# Substitutions at an antibody interface, one design at a time

The target is a MarR family winged helix-turn-helix transcriptional regulator from Marinicella.

Target sequence: MNQPNANTQTLIQLWTQTNALVRQLDAHLGAVHGLGFAEYMALHHLNAAPQLMLRRIDLARVLCRSASGVTKMLNPMEKVGLVSKQVNPRDARVSLVKLTAAGLRSYQQANNSLNQLSAGVFQHLDTADAEQLHGLLSGLST

Starting antibody, heavy-chain and light-chain variable domains, each numbered sequentially along its own chain: VH: QVQLLESGAVLARPGTSVKISCKASGFFIDNYTMHWVKQRPGQGLEWIGGNDNVFGTTMYDPKFQGRVTITADTSTSTVFMELSSLRSEDTAVYYCARGEYGAFDYWGQGTLVTVSS VL: DIQMTQSPSSLSASVGDRVTITCKASQDIDKFLSWYQQKPEKAPKSLIYYTDFLADGVPSRFSGSGSGTDYTLTISSLQPEDFATYYCLQSYSNLYTFGGGTKVEIK

Backbone model:
Amino acid sequence: MNQPNANTQTLIQLWTQTNALVRQLDAHLGAVHGLGFAEYMALHHLNAAPQLMLRRIDLARVLCRSASGVTKMLNPMEKVGLVSKQVNPRDARVSLVKLTAAGLRSYQQANNSLNQLSAGVFQHLDTADAEQLHGLLSGLST
Amino acid sequence: QVQLLESGAVLARPGTSVKISCKASGFFIDNYTMHWVKQRPGQGLEWIGGNDNVFGTTMYDPKFQGRVTITADTSTSTVFMELSSLRSEDTAVYYCARGEYGAFDYWGQGTLVTVSS
Amino acid sequence: DIQMTQSPSSLSASVGDRVTITCKASQDIDKFLSWYQQKPEKAPKSLIYYTDFLADGVPSRFSGSGSGTDYTLTISSLQPEDFATYYCLQSYSNLYTFGGGTKVEIK
Repeated sequence: MNQPNANTQTLIQLWTQTNALVRQLDAHLGAVHGLGFAEYMALHHLNAAPQLMLRRIDLARVLCRSASGVTKMLNPMEKVGLVSKQVNPRDARVSLVKLTAAGLRSYQQANNSLNQLSAGVFQHLDTADAEQLHGLLSGLST
Repeated sequence: QVQLLESGAVLARPGTSVKISCKASGFFIDNYTMHWVKQRPGQGLEWIGGNDNVFGTTMYDPKFQGRVTITADTSTSTVFMELSSLRSEDTAVYYCARGEYGAFDYWGQGTLVTVSS
Repeated sequence: DIQMTQSPSSLSASVGDRVTITCKASQDIDKFLSWYQQKPEKAPKSLIYYTDFLADGVPSRFSGSGSGTDYTLTISSLQPEDFATYYCLQSYSNLYTFGGGTKVEIK
């Protein structure tokens, strides 16, 4: 009978831990900041983008979501003022998403909470182990 | 603690190349843009270019296009700038900086490059 | 290419004075303007980003304002440690541009 080999067992563990952490982060962000983790990740990527702005298609790519899935997420975010839709002035067919000043503040406040939560997540790993883990994850082929 | 530590001062001859390193600690460069800024003695700040590790893109000021190469090694958390065909006007301090919020929130200590005949 | 005109190029002021430094962009930069302080022989230090967000650890006497093409850094009560050169930076385009700098000297 075929069983998961060591690499497959590691992928299963990674999936399990990631989903558990995302659920924990999502619950905390929702309770304290009114944000889901997917919305936080959208703010994160917009914050890192030049001009605090991305094409909707590029945002969908980095979030690993469909274009329609990103639109469903962005509509309520825009309604509460965290992001704004814009049209490229040189090409009206290009849909852009920009981080607002309110969105930037909400992202920064969320980071304060997540930094505290992540300290607990990593409490059994020292700094060297955490840095090694980061490097090993970066080495995976995706 | 976020820190950017640049490599030591360089004395170079005209026509040669120099490669400067910038080692990051306290954060992972793969989630940030990293930039290089030039300052000639007694002069202002001049942006050279930047590398976006999230999207894998690099931008250069046209003044430096073709002579500068910015690269990153995420496994060592290090950014590099290589400047070729050195001239006397390349004598300057070169800063690396981390991009955040459309601005440079942390800076290296600067690397003096002196080009002399 | 977006040009940044920073003024004045230098100024002298007394401790306690209100100091105002301006940057004018050649086109609308949609508040993508940051301010840096540089002391002699030192790397620049972030003061303000996105027009009016104060960087961490920066005293509240520093503030920024502006929109469109016109942006201002204000020091409400100049202190001896504020002797430095100040630069603005636009990051609206993918080709970033610094202002020419303003040297602030304490009388």

Nothing here has been measured in a lab: the structures are computed, and each effect is called from a structure prediction model's own scoring of the interface.

1. Is the binding of the antibody to the target lower or higher after heavy-chain Phe55Tyr and light-chain Ser93Tyr, made together in the starting design?

Prediction: Lower. The model places neither new side chain with confidence, so only the old contacts can be read. Heavy-chain Phe55, in CDR-H2, lies against the target's Leu54, Asp58 and Val62. Light-chain Ser93, in CDR-L3, makes only slight contact with the target's Gln51. Tyrosine adds a polar hydroxyl to the ring at 55, which may suit the largely nonpolar contact with Leu54 and Val62 less well. The two substitutions are not separated, so the loss cannot be pinned on either. The starting design remains the working design.

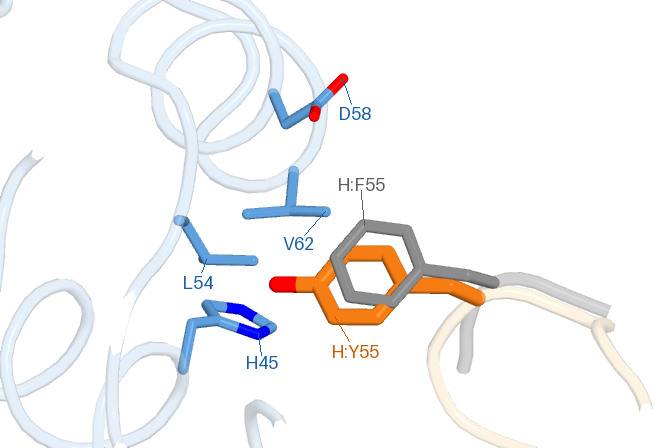
Heavy-chain Phe55Tyr laid onto the earlier design's pose, with the old side chain in gray, the new one in orange and the target's His45, Leu54, Asp58 and Val62 in blue. In every panel, a dashed line is a polar contact in that particular model; the text goes by what most predictions agree on, which may be fewer bonds.

2. Does the design with heavy-chain Phe28Tyr and Asn31Gln bind the target more tightly than the working design does?

Prediction: Yes, more tightly. Both positions are in CDR-H1. Residue 28 rests on the target's Glu131 and His134 before and after the change, so the tyrosine keeps the aromatic contact and adds a hydroxyl beside two polar residues, a plausible advantage. At 31, a glancing contact with the target's Ala48 gives way to an equally light one with His134. The contacts change little, and they do not show which substitution matters more. Both are carried forward into the new working design.

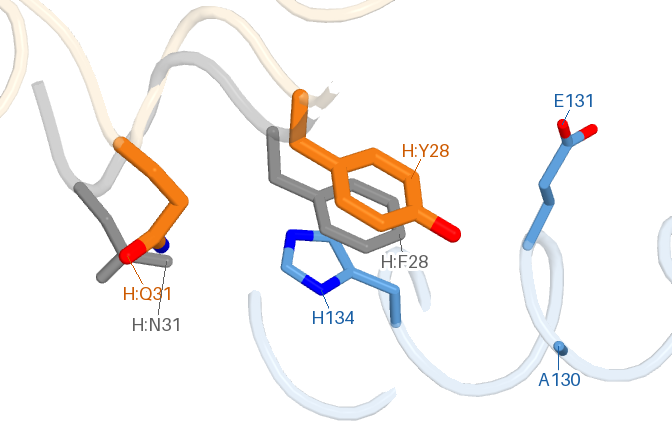
Heavy-chain Phe28Tyr and Asn31Gln, with the target's Ala130, Glu131 and His134.

3. Tighter or looser binding after heavy-chain Tyr28Leu and light-chain Ser93Arg?

Prediction: Looser, by a large margin. Heavy-chain Tyr28 is the CDR-H1 ring that sits on the target's Glu131 and His134, while light-chain Ser93 only grazes Gln51. Neither replacement is placed with confidence, so no new contacts can be described. Leucine is nonpolar and has no aromatic ring, which may make it a poor substitute beside a glutamate and a histidine. The arginine arrives at the same time, however, and its share of the loss is unknown. Both substitutions are dropped, and the working design keeps Tyr28 and Ser93.

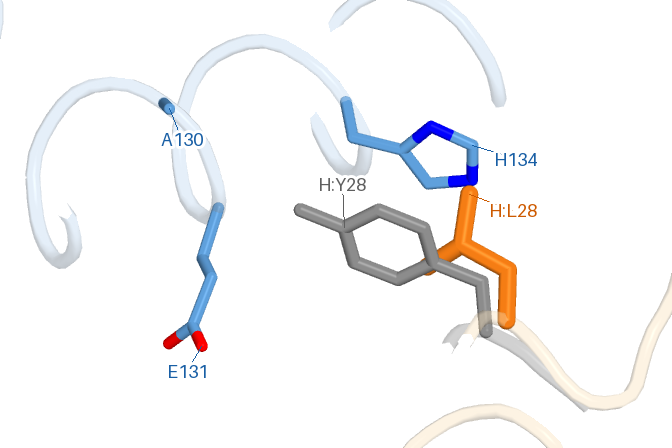
Heavy-chain Tyr28Leu laid onto the earlier design's pose, with the target's Ala130, Glu131 and His134.

4. Is the binding of the antibody to the target lower or higher after light-chain Phe32Tyr and Phe53Tyr?

Prediction: Far lower. In the working design, light-chain Phe32 in CDR-L1 covers the target's Gln51, Leu52 and Lys98, and light-chain Phe53 in CDR-L2 lies on Leu104, Arg105 and Gln108. The model has no trustworthy placement for either tyrosine. Each change keeps the ring and adds one hydroxyl, so the likeliest common thread is that these contacts tolerate the extra polar group poorly. Which of the two positions is more sensitive cannot be told from this pair. The working design keeps both phenylalanines.

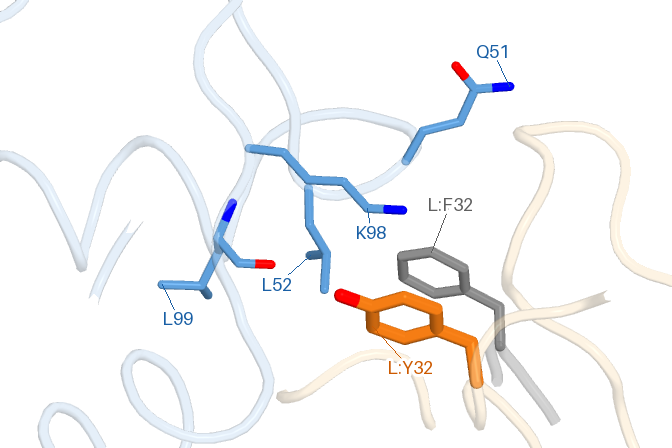
Light-chain Phe32Tyr, with the target's Gln51, Leu52, Lys98 and Leu99.

5. Does the design with heavy-chain Gly99Phe and Tyr101Ser bind the target more tightly than the working design does?

Prediction: Yes, more tightly. Both substitutions are in CDR-H3, and they move bulk from one position to another. Gly99 has no steady contact with the target, whereas Phe99 lightly touches the target's Ala48, Ala49 and Pro50. Tyr101 rests on Asn47, Leu104, Tyr107 and Gln108. Ser101 gives up most of that surface but hydrogen-bonds to Asn47, with a further bond between the two backbones. A small polar residue facing an asparagine is a reasonable match, though the new phenylalanine may contribute as well. The working design now carries Phe99 and Ser101.

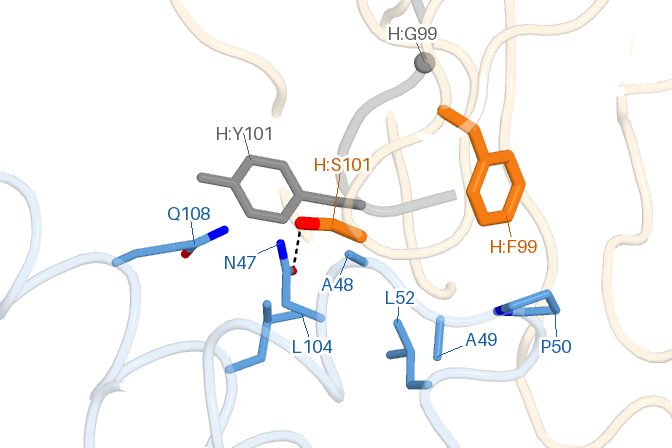
Heavy-chain Gly99Phe and Tyr101Ser, with the target's Asn47, Ala48, Ala49, Pro50, Leu52, Leu104 and Gln108.

6. Tighter or looser binding after heavy-chain Tyr28Phe and Gly102Asp?

Prediction: Looser. The contacts alone would not suggest it. Phe28, in CDR-H1, touches both Glu131 and His134 of the target, where Tyr28 now rests on His134 only. Asp102, in CDR-H3, hydrogen-bonds to the backbone of the target's Gln51 and lies against Leu52, which Gly102 merely brushes. The light chain also gains hydrogen bonds, from Tyr50 to Lys98 and from Ser91 and Asn94 to Gln51. The contacts therefore leave the result unexplained, and the two substitutions are not separated. The working design keeps Tyr28 and Gly102.

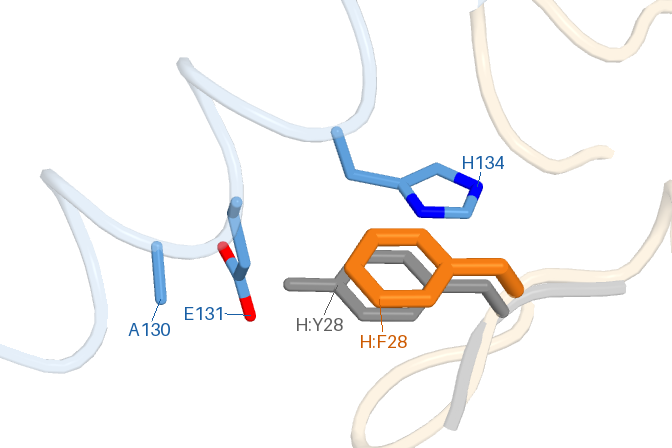
Heavy-chain Tyr28Phe, with the target's Ala130, Glu131 and His134.

7. Is the binding of the antibody to the target lower or higher after heavy-chain Asp30His and light-chain Phe53Trp?

Prediction: Far lower. Heavy-chain Asp30, in CDR-H1, hydrogen-bonds to the target's His134 and Ser138; His30 keeps only the bond to His134, and also lies against it. Light-chain Phe53, in CDR-L2, covers Ala101, Leu104 and Arg105, while Trp53 holds on to Arg105, reaches Gln108 and loses the two nonpolar residues. The larger ring system may simply be too big for this spot. The backbone bond between heavy-chain Ser101 and the target's Asn47 disappears too. Either substitution could be responsible, and neither is kept in the working design.

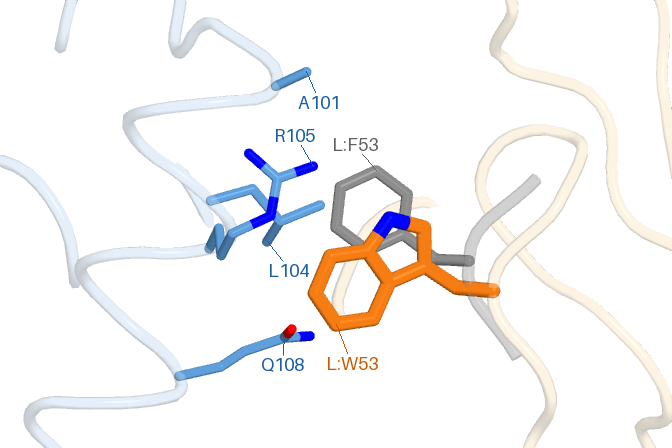
Light-chain Phe53Trp, with the target's Ala101, Leu104, Arg105 and Gln108.

8. Does the design with heavy-chain Thr33Ile and light-chain Ser93Gly bind the target more tightly than the working design does?

Prediction: Yes, more tightly. Heavy-chain Thr33, in CDR-H1, only grazes the target's Ala48, but Ile33 settles against Pro50. A larger nonpolar side chain next to a proline is a sensible pairing and may account for part of the gain. Light-chain Ser93 gives up its faint contact with Gln51 on becoming glycine. Elsewhere, heavy-chain Gln31 gains a hydrogen bond to the target's His44 and the backbone of Ser101 gains one to Asn47, while Asp30 loses its bond to Ser138. Ile33 and Gly93 both join the working design.

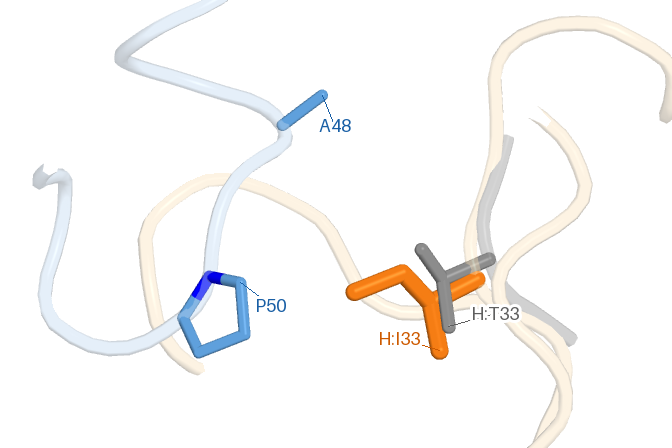
Heavy-chain Thr33Ile, with the target's Ala48 and Pro50.

9. Tighter or looser binding after heavy-chain Asp30Ser and Phe99Glu with light-chain Leu95Pro?

Prediction: Looser, by a large margin. None of the three new side chains is placed reliably. What is at stake is clearer: heavy-chain Asp30 hydrogen-bonds to the target's His134, and heavy-chain Phe99, in CDR-H3, lies against Pro50. Light-chain Leu95, in CDR-L3, has no steady contact with the target. A charged glutamate is an unlikely replacement for a phenylalanine resting on proline, but with three changes at once that remains only one candidate cause. The working design is unchanged.

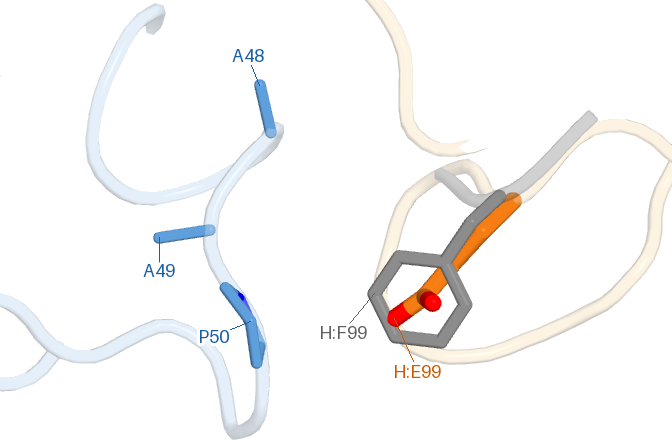
Heavy-chain Phe99Glu, with the target's Ala48, Ala49 and Pro50.

10. Is the binding of the antibody to the target lower or higher after heavy-chain Val54Ile and light-chain Phe53Met?

Prediction: Lower. Light-chain Met53 still covers the target's Ala101 and Leu104 but loses Arg105, and methionine has no aromatic ring to offer there, a possible reason for the drop. Heavy-chain residue 54, in CDR-H2, goes from lightly touching Val62 to lightly touching Arg61 and Val62. Two other contacts vanish: the hydrogen bond from the backbone of heavy-chain Ser101 to Asn47, and light-chain Tyr50's packing against Leu52. The pair is not separated. Val54 and Phe53 stay in the working design.

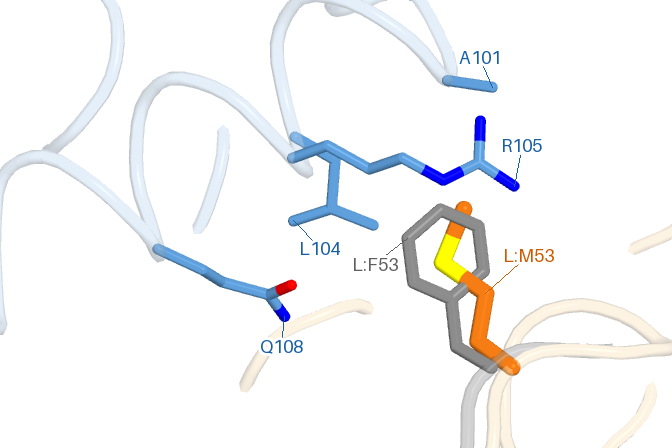
Light-chain Phe53Met, with the target's Ala101, Leu104, Arg105 and Gln108.

11. Does the design with heavy-chain Phe55Lys and light-chain Asp30Glu bind the target more tightly than the working design does?

Prediction: No, less tightly. Heavy-chain Phe55 lies on the target's Leu54, Asp58, Arg61 and Val62, and Lys55 has no steady contact with any of them. A charged, flexible chain is probably a weak replacement for an aromatic ring here. Light-chain Glu30, in CDR-L1, keeps the salt bridge that Asp30 makes with Lys98, as its matching charge would suggest. Heavy-chain Gln31 loses its bond to His44, and the backbone of Ser101 loses one to Asn47. The lysine looks the likelier culprit, though this is not proven. The working design retains Phe55 and Asp30.

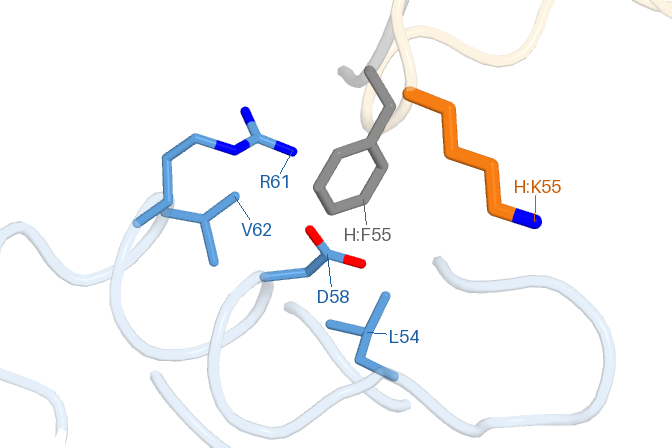
Heavy-chain Phe55Lys, with the target's Leu54, Asp58, Arg61 and Val62.

12. Tighter or looser binding after heavy-chain Phe55Tyr with light-chain Tyr50Asp and Tyr96Ala?

Prediction: Looser, by a large margin. The whole pose shifts, so the contacts move together. Heavy-chain Tyr55 hydrogen-bonds to the target's His45 and touches His45, Ala48, Ala49, Leu54 and Val62. Light-chain Asp50, in CDR-L2, forms a salt bridge with Arg105 and lies on Leu104, but loses Leu52 and Ala101. Light-chain Ala96, in CDR-L3, no longer brushes Pro50. Meanwhile light-chain Asp30 loses its salt bridge with Lys98, so one charge pair may merely be traded for another. No single substitution can be blamed, and the working design takes none of them.

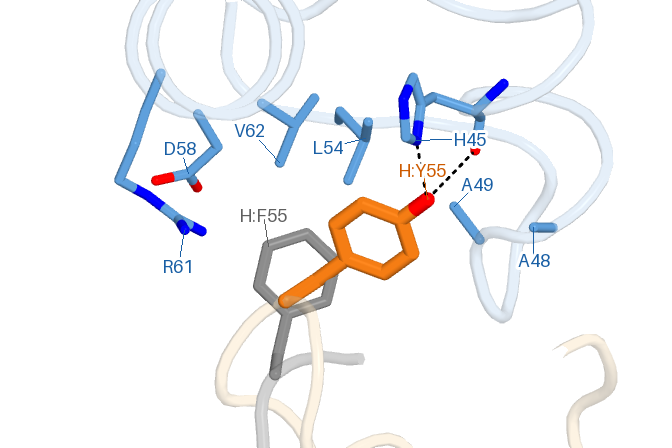
Heavy-chain Phe55Tyr, with the target's His45, Ala48, Ala49, Leu54, Asp58, Arg61 and Val62.

13. Is the binding of the antibody to the target lower or higher after heavy-chain Val54Ile and light-chain Ala55Gly?

Prediction: Lower. Heavy-chain Ile54 is one carbon larger than valine and brushes more of the target, namely His45, Ala48, Arg61 and Val62 instead of Val62 alone. Light-chain residue 55, in CDR-L2, has no steady contact with the target either way. The listed contacts do not explain the loss. The working design still has Val54 and Ala55.

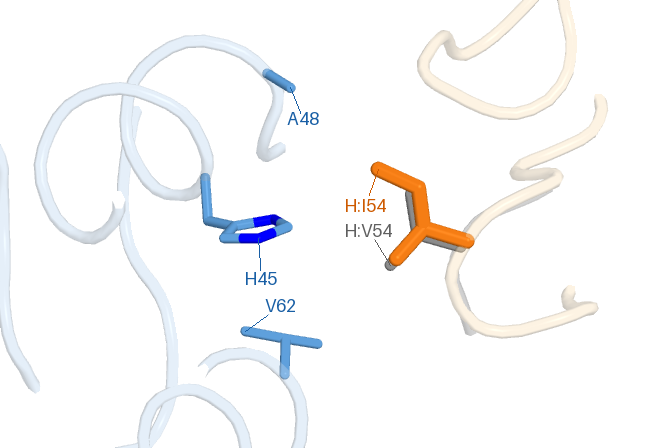
Heavy-chain Val54Ile, with the target's His45, Ala48 and Val62.

14. Does the design with heavy-chain Glu100Arg and light-chain Tyr49Arg bind the target more tightly than the working design does?

Prediction: No, far less tightly. Each substitution removes a hydrogen bond. Heavy-chain Glu100, in CDR-H3, bonds to the target's Asn47, whereas Arg100 only skims Asn47, Tyr107 and Asn111. Light-chain Tyr49, a framework residue, bonds to Gln108, whereas Arg49 barely reaches it. Two long, positively charged side chains seem to find no partner here. Their separate effects are unknown, and the working design keeps Glu100 and Tyr49.

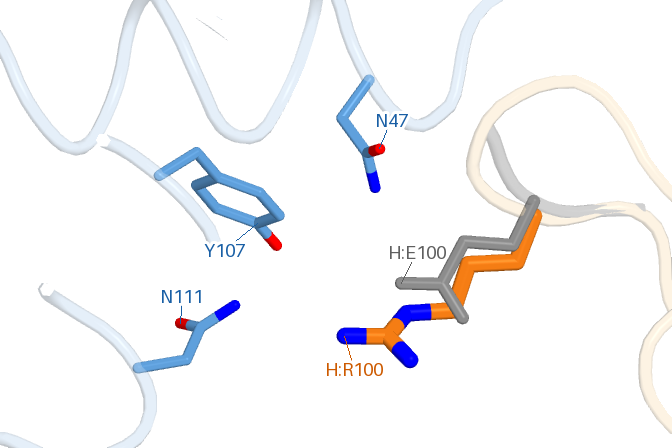
Heavy-chain Glu100Arg, with the target's Asn47, Tyr107 and Asn111.

15. Tighter or looser binding after light-chain Phe32Glu and Tyr92Val?

Prediction: Looser, by a large margin. Glu32 does gain a salt bridge with the target's Lys98 and still touches Gln51, but it loses Leu52. Light-chain Tyr92, in CDR-L3, lies on Gln51 and receives support from a backbone hydrogen bond to it; Val92 has neither and only grazes Gln51 and Lys98. The new charge pair evidently does not make up for what is lost, perhaps because light-chain Asp30 already pairs with Lys98. The working design stays as it is.

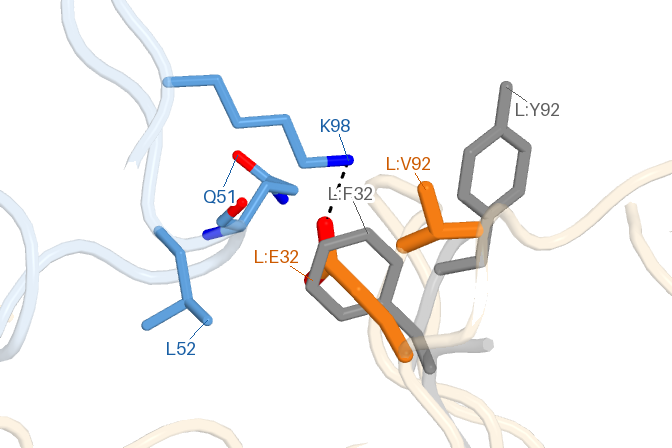
Light-chain Phe32Glu and Tyr92Val, with the target's Gln51, Leu52 and Lys98.

16. Is the binding of the antibody to the target lower or higher after heavy-chain Phe104Leu and Asp105Asn with light-chain Lys31Asp?

Prediction: Higher. None of the three positions, two in CDR-H3 and one in CDR-L1, has a steady contact with the target before or after. The one listed change is a loss: heavy-chain Glu100 no longer hydrogen-bonds to Asn47. The contacts therefore do not explain the gain, and it cannot be assigned to any one substitution. All three are carried into the working design.

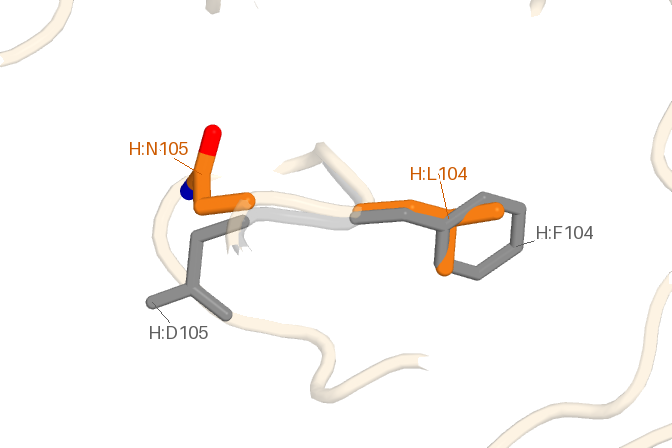
Heavy-chain Phe104Leu and Asp105Asn, with no target residue close enough to be drawn.

This last working design is the best of the series, and it is predicted to bind far more tightly than the starting antibody.

Final design, heavy chain and light chain: VH: QVQLLESGAVLARPGTSVKISCKASGFYIDQYIMHWVKQRPGQGLEWIGGNDNVFGTTMYDPKFQGRVTITADTSTSTVFMELSSLRSEDTAVYYCARFESGALNYWGQGTLVTVSS VL: DIQMTQSPSSLSASVGDRVTITCKASQDIDDFLSWYQQKPEKAPKSLIYYTDFLADGVPSRFSGSGSGTDYTLTISSLQPEDFATYYCLQSYGNLYTFGGGTKVEIK

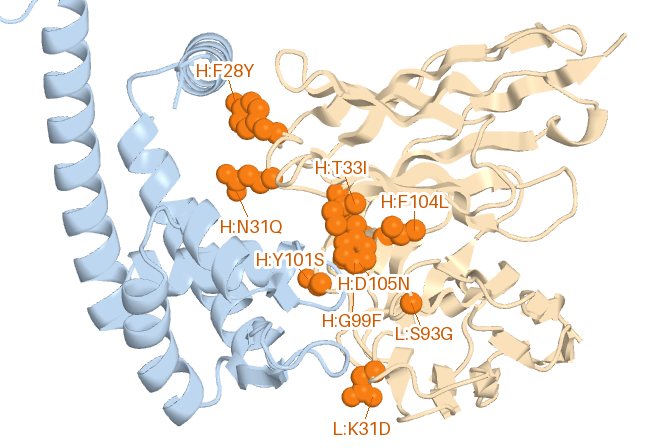
The whole final complex, with the target in pale blue, the antibody in pale orange and the side chains that differ from the start as orange spheres.

What this target wants from a binder, as far as the predictions go, is a set of well-placed aromatic rings supported by a few polar contacts. Heavy-chain 55, against Leu54, Asp58, Arg61 and Val62, favors phenylalanine; every design with tyrosine or lysine there scores worse. Light-chain 53, over Ala101, Leu104 and Arg105, also favors phenylalanine over tyrosine, tryptophan and methionine, and light-chain 32, by Gln51, Leu52 and Lys98, favors it over tyrosine and glutamate. Heavy-chain 28, beside Glu131 and His134, favors tyrosine over phenylalanine and leucine. All these substitutions came with others, so each preference is likely, not settled.

Near Pro50, the predictions favor nonpolar bulk: isoleucine at heavy-chain 33 and phenylalanine at 99. Serine at heavy-chain 101 suits Asn47. An acid at light-chain 30 pairs with Lys98, and heavy-chain Asp30 bonds to His134. Light-chain Tyr49 and Tyr92 serve Gln108 and Gln51.

The predictions advise against putting charge in place of the aromatic residues, against arginine at heavy-chain 100 together with light-chain 49, and against enlarging heavy-chain Val54, though that last change was never tried alone. They also warn against counting contacts: some designs gain hydrogen bonds or salt bridges and still score worse, while the last gain comes from positions that do not touch the target.